Fitting a helical minibinder to KhpA

A protein surface that mixes oily side chains with amides and charges asks two things of a binder. It must cover the nonpolar atoms without crowding them, and it must offer partners to the polar groups it takes away from water. The largely helical site considered here, on the bacterial RNA-binding protein KhpA, is such a surface. All structures and effects on binding described below come from computation rather than experiment.

Target sequence: MKDLLEFIITNLVSKPDAISIDEKSEDGNVDLILTVDPTDMGLIIGKNGQTIRAIRKLLTVRAIAENVRVNLQLVEPAGVTSTEVTSDK

Starting minibinder, 91 residues: SVRRELRVLLRRLRRLARTIRKAKRVIARLAREGDRDGVEILEAATFIAELIHRRVAAIAARSRDARRLRRGARGVRAFRRQFEGLIAQYQ

Folding the sequences together gives this model.
């Protein structure tokens, strides 16, 4: 799971050495916590969030194949998202 | 050697472009078959592939750092391998 995310993010960012991916796996739930240089955050999110949605879609496909649930969280330097949502759907 | 690493990178970008074209043909077939889920999945992967190609091509055009070029070439190859595997599931 972490390997797929790493392949994608490493190719997208300007500062790949600042990438950190923390994987926490617990009872069929996989939490991926992605840290990138703040200057690369816009590249990861993309226009209207379309890049991050595509990334999440691919992670979900991989997770279904591995019979787990996946959640991707971006570490934001300012303004923490109010809810980390694992959608049941 | 910067020149050698650039040559490798350009070759791998060309291979990724070919894989993108293959994915688009498979997407067209899945759309005709009414496989909405397959279309959605491969379109997401293709969108990421095109973004990677654009980003790495910009590095190839501007960089004179062999390590950066080599890192780009390795990343494109690793992503393309996963992308081919995904496409194969729908062929």
């Amino acid at each position: 799971m972490k390997d797929l995310l790493e392949f994608i993010i490493t190719n997208l960012v300007s500062k790949p050495d600042a990438i950190s991916i923390d994987e926490k796996s617990e009872d069929g739930n996989v939490d991926l916590i992605l840290t990138v240089d703040p200057t690369d955050m816009g590249l990861i999110i993309g226009k209207n969030g379309q890049t991050i949605r595509a990334i999440r879609k691919l992670l979900t496909v991989r997770a279904i194949a591995e019979n787990v649930r996946v959640n991707l969280q971006l570490v934001e330097p300012a303004g923490v998202t109010s809810t980390e949502v694992t959608s049941d759907k | 050697s910067v020149r050698r690493e650039l040559r490798v990178l350009l070759r791998r970008l060309r291979r990724l472009a070919r894989t993108i074209r293959k994915a688009k043909r498979v997407i067209a077939r899945l759309a005709r078959e009414g496989d909405r889920d397959g279309v959605e999945i491969l379109e997401a992967a293709t969108f990421i592939a095109e973004l990677i190609h654009r980003r790495v091509a910009a590095i190839a055009a501007r960089s004179r750092d062999a390590r950066r070029l080599r890192r780009g070439a390795r990343g494109v190859r690793a992503f393309r391998r996963q992308f081919e595997g995904l496409i194969a599931q729908y062929q």

In the starting model, the binder's second helix lays I41, A44, A45, F47, I48, L51 and I52 across the target, with E40 forming a salt bridge to target K57. From the third helix, A78, F79 and Q82 meet target F7 and I8. Each step mutates the baseline, meaning the best design so far.

Step 1 tries R to E at position 12, and predicted binding rises. Neither side chain at this first-helix position keeps contact with the target, so the interface does not explain the gain. Reversing a charge in this arginine-rich helix may ease internal repulsion. E12 joins the baseline.

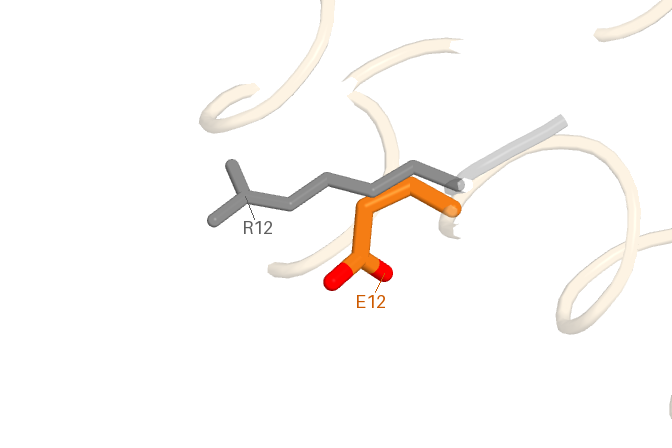
R to E at binder position 12, with no target residue near enough to draw; close-ups show old side chains in gray, new ones in orange and target residues in blue. The close-ups each come from a single predicted structure, whose polar contacts are dashed; the text counts only contacts that most of the models share.

Carrying V to L at position 56, the binder in step 2 is predicted to bind far worse than the baseline. V56, in the second helix, rests against target N11, whereas leucine only grazes it. Binder R55 also loses its hydrogen bond to target S14, and binder R71 leaves target P16. The differently shaped side chain may disturb how this end of the binder sits. V56 stays.

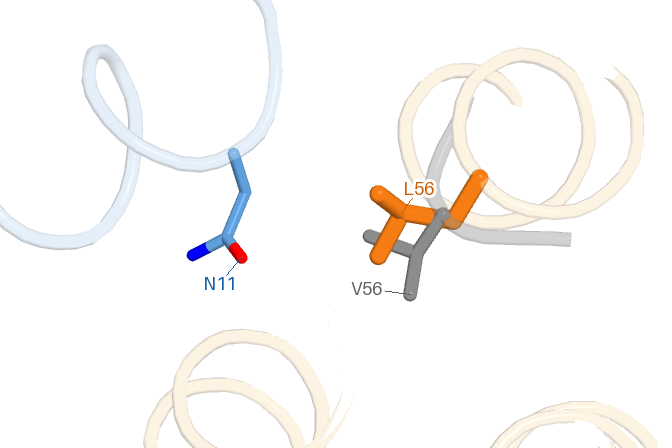
V to L at binder position 56, beside target N11.

In step 3, the computed effect of I to Y at position 48 is a large reduction in binding. I48 sits in the middle of the second helix's binding face, against target I8, A54 and L58. With tyrosine, the model finds no reliable placement for the binder. A rigid ring tipped with a hydroxyl is probably too large and polar for this oily spot, and I48 is retained.

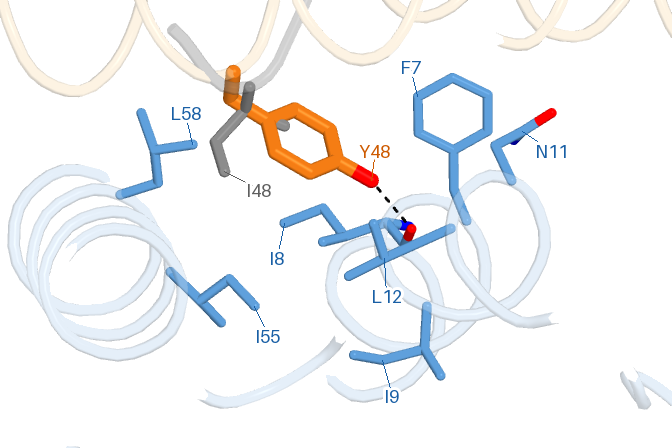
I to Y at binder position 48, among target F7, I8, I9, N11, L12, I55 and L58.

Step 4 combines E to Y at position 40, L to F at 51, R to K at 71 and G to T at 75, and scoring places its predicted binding far below the baseline. Beforehand, E40 pairs with target K57, L51 covers target L12 and T51, R71 pairs with target D17, and the G75 backbone hydrogen bonds to target N11. The variant has no dependable bound structure. Lost charge pairing or added bulk could be responsible, but no mutation can be singled out, and all are dropped.

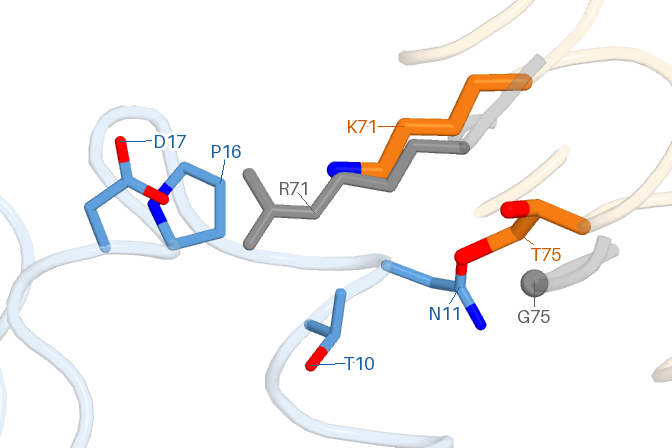
R to K at binder position 71 and G to T at 75, with target T10, N11, P16 and D17.

When D to N at position 65 enters in step 5, predicted binding improves. This loop residue has no lasting contact with the target in either form. The mutation removes a negative charge while preserving size, but the contacts give no reason why that helps. N65 is carried forward.

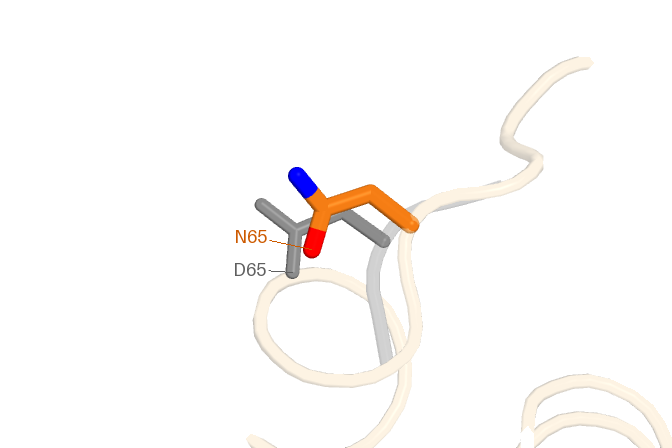
D to N at binder position 65, with no target residue close enough to show.

Step 6 tries R to E at position 36, and binding drops in the model. This second-helix position also stays clear of the target before and after, leaving the result unexplained. The same substitution was favored at position 12, so adding negative charge is no general recipe. R36 stays.

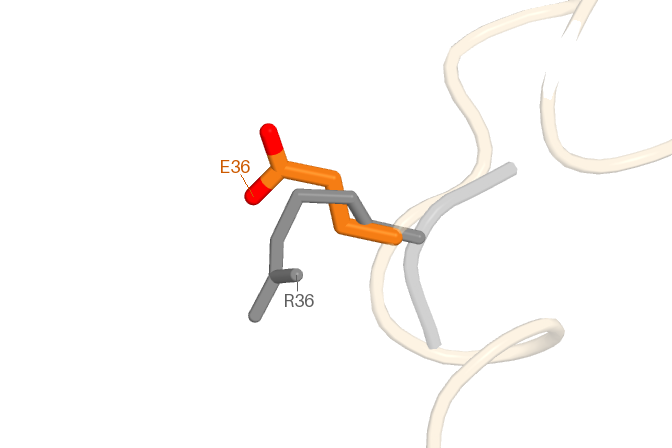
R to E at binder position 36, with no target residue within drawing range.

With L to T at position 51, the binder in step 7 is expected to bind far worse than the baseline. Both side chains touch target L12, but threonine is shorter and more polar, and probably covers it less well in this arrangement. Binder V56 gains contact with target N11, while binder Q82 loses target F7. The baseline keeps L51.

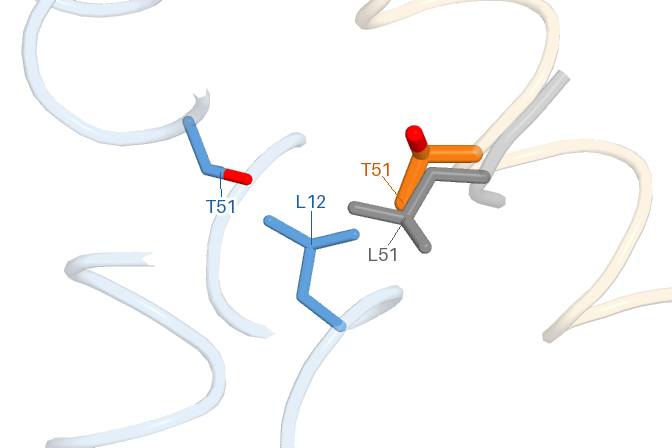
L to T at binder position 51, near the target's L12 and T51.

The modelled effect of A to T at position 78, in step 8, is a large loss of binding. The methyl group of A78 lies against target F7, a contact threonine fails to hold. Binder Q82 also loses its contact with target L4 and its hydrogen bond to target R62. A branched side chain may keep the third helix from approaching closely, and the mutation is discarded.

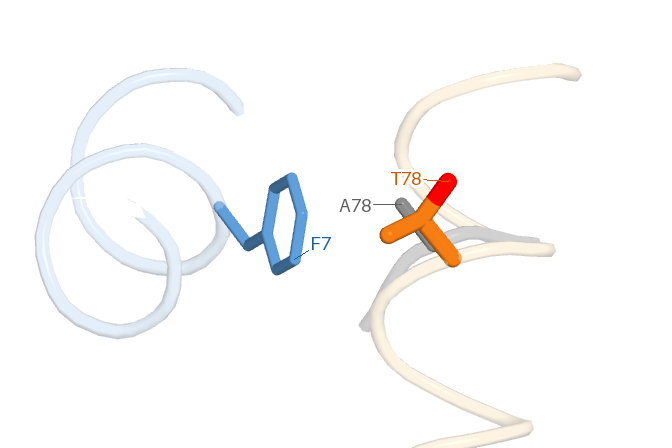
A to T at binder position 78, next to target F7.

Step 9 brings together F to R at position 47, L to T at 51, R to E at 74 and Q to A at 82, and scoring puts its predicted binding above the baseline. F47 lay across target Q50, T51 and A54, whereas R47 hydrogen bonds to Q50, whose amide suits a polar partner. Binder T51 still touches target L12, and position 74 has no steady contact either way. Q82 reached target L4, F7 and R62, while the smaller A82 settles against L58.

The binder also shifts on the target. Its E40 trades a salt bridge with target K57 for one with R53, and its I41 moves from target V61 to K57. Threonine at 51 was strongly disfavored alone, so its effect apparently depends on its surroundings. No single mutation can take the credit, and all four enter the baseline.

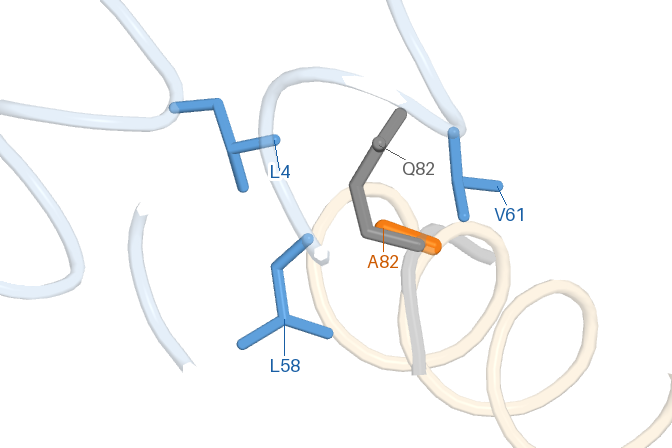
Q to A at binder position 82 with target L4, L58 and V61, the old binder overlaid on the new pose.

When step 10 introduces A to G at position 44, predicted binding is essentially unchanged. A44 leans on target Q50, while glycine only skims Q50 and A54. New contacts, from the binder's E40 backbone to target Q50 and from binder L86 to target V61, may offset the missing methyl group. A44 remains.

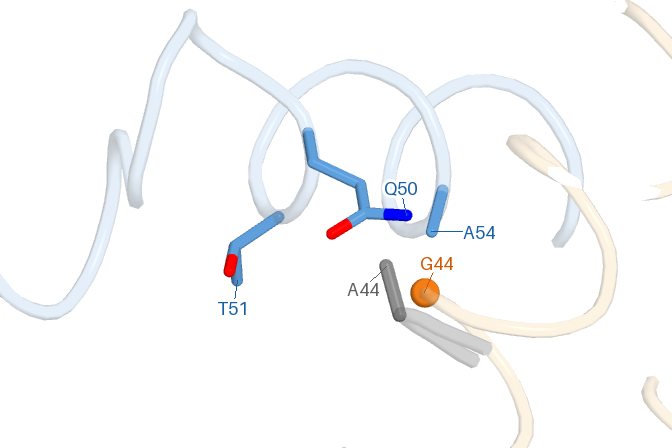
A to G at binder position 44, facing target Q50, T51 and A54.

Step 11 tries Q to M at position 89, and modelled binding holds steady. Near the end of the third helix, both side chains merely brush target V61, so the more hydrophobic methionine probably has little to bury. The baseline is unchanged.

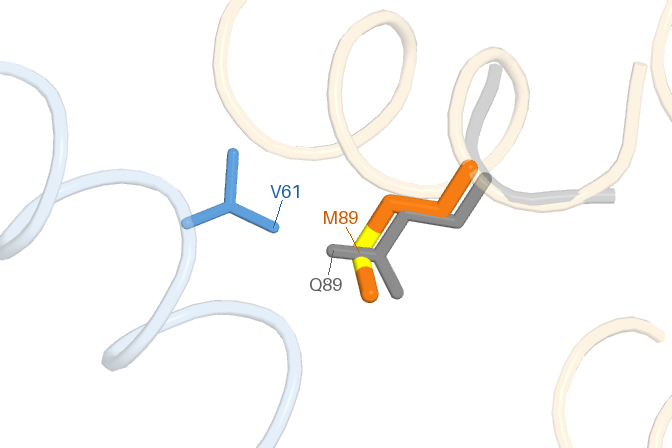
Q to M at binder position 89, near target V61.

Carrying E to A at position 40, R to F at 47, V to W at 56 and L to I at 86, the binder in step 12 is predicted to bind like the baseline. A40 still touches target Q50 but gives up the hydrogen bond to it and the salt bridge to R53. F47 loses its Q50 bond and only grazes target L12. W56 keeps valine's contact with target F7 and adds a hydrogen bond to N11, so this position can take bulk in this setting. I86 covers target K57 and L58 as leucine did. Gains and losses may cancel, and nothing is adopted.

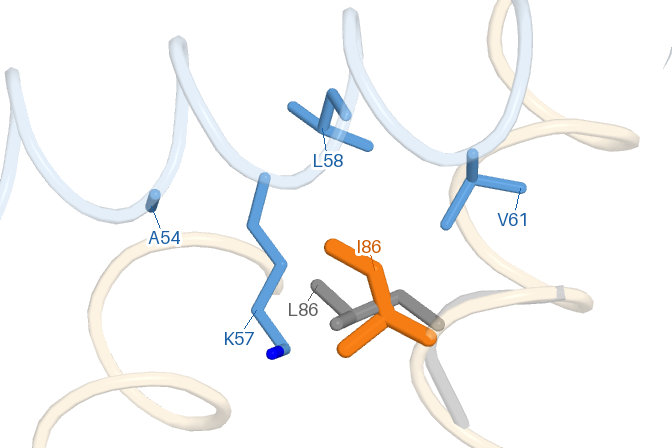
L to I at binder position 86, with target A54, K57, L58 and V61.

In step 13, the predicted effect of E to R at position 40, T to S at 51, A to K at 61 and R to V at 62 is neutral. R40 touches target Q50 without the glutamate's polar bonds, and binder R47 loses its bond to Q50. S51 exchanges contact with target L12 for a hydrogen bond to the N11 backbone, while binder R55 gains bonds to the backbone of target T10 and L12. These may compensate. Binder positions 61 and 62 make no steady contact, and the baseline stands.

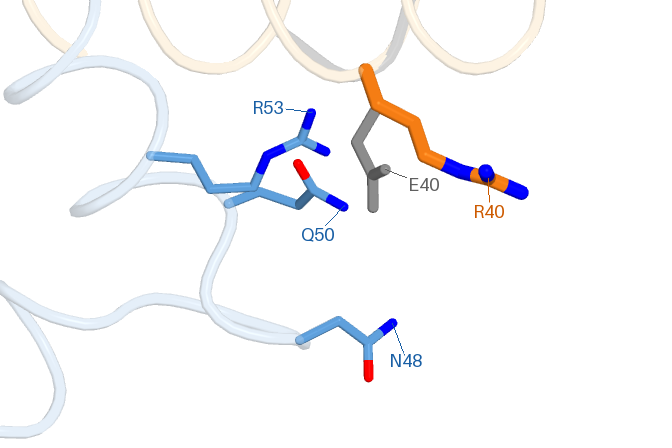
E to R at binder position 40, with target N48, Q50 and R53.

Step 14 combines A to K at position 44, A to L at 45, G to P at 72 and L to P at 86, and scoring ranks it far below the baseline in predicted binding. Position 44 moves from target Q50 to A54, L45 reaches L58 where alanine only skimmed A54, and position 72 still just brushes F7. P86 touches target V61 instead of K57 and L58. Binder R47 loses target Q50, and binder I48 loses target T51. Prolines lack the backbone hydrogen a helix needs and may distort the third helix, though crowding at 44 and 45 is also plausible. The set is dropped.

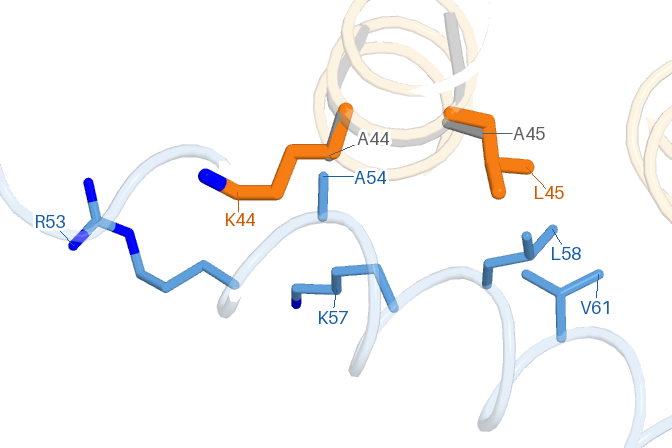
A to K at binder position 44 and A to L at 45, with target R53, A54, K57, L58 and V61, the old binder overlaid on the new pose.

When I to Y at position 52 is introduced in step 15, predicted binding weakens. Tyrosine touches target F7 and N11 just as isoleucine does, but binder V56 and F79 both lose F7. Binder A78 gains F7 and binder R71 pairs with target E6, evidently without making up the difference. The ring may displace its neighbors, and I52 is kept.

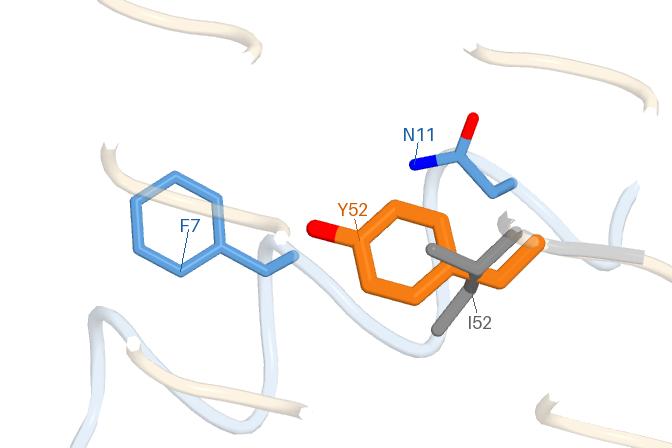
I to Y at binder position 52, against target F7 and N11.

Step 16 tries I to M at position 41, A to V at 44, A to P at 78 and F to N at 79, and computed binding falls sharply. In the baseline, I41 lies along target R53 and K57, A44 meets Q50, A78 skims L4 and R62, and F79 covers F7, I8 and L58. The variant cannot be placed with confidence. Losing the aromatic ring and putting proline in a helix are both plausible causes, but they are not tested separately. None is kept.

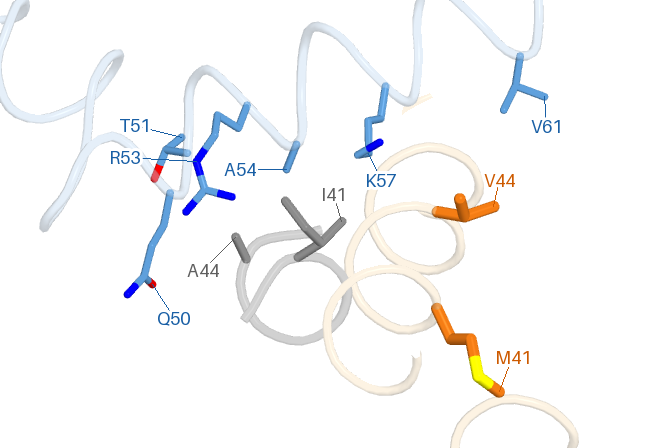
I to M at binder position 41 and A to V at 44, with target Q50, T51, R53, A54, K57 and V61, the variant overlaid on the earlier pose.

The best design is the baseline from step 9, carrying E12, R47, T51, N65, E74 and A82. Its interface is modelled with confidence, and it is predicted to bind far better than the starting design.

Final sequence: SVRRELRVLLRELRRLARTIRKAKRVIARLAREGDRDGVEILEAATRIAETIHRRVAAIAARSRNARRLRRGAEGVRAFRRAFEGLIAQYQ

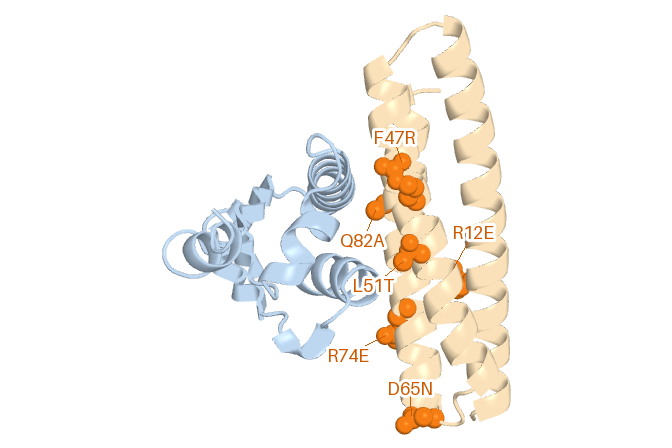
The whole final complex, with the target pale blue, the binder pale orange and side chains that differ from the start as orange spheres.

For this target, the predictions favor nonpolar cover over F7, I8, L12 and L58. The binder supplies it with aliphatic I48, I52, V56, V76 and L86, aromatic F79 and small A82. At the polar edge, binder E40 and R47 engage target Q50, E40 pairs with R53, I41 lies along R53 and K57, and binder R55 bonds to the target's N11 backbone. The bonds from positions 40 and 47 appear replaceable when others form, and small polar T51 is favored only in company with other mutations.

The predictions argue against tyrosine at binder positions 48 and 52 and, in the earlier pose, against leucine at 56 and threonine at 78. They also suggest caution with proline in the third helix, although it was only tried in combinations. Charges away from the interface can move predicted binding either way, so each is best judged on its own.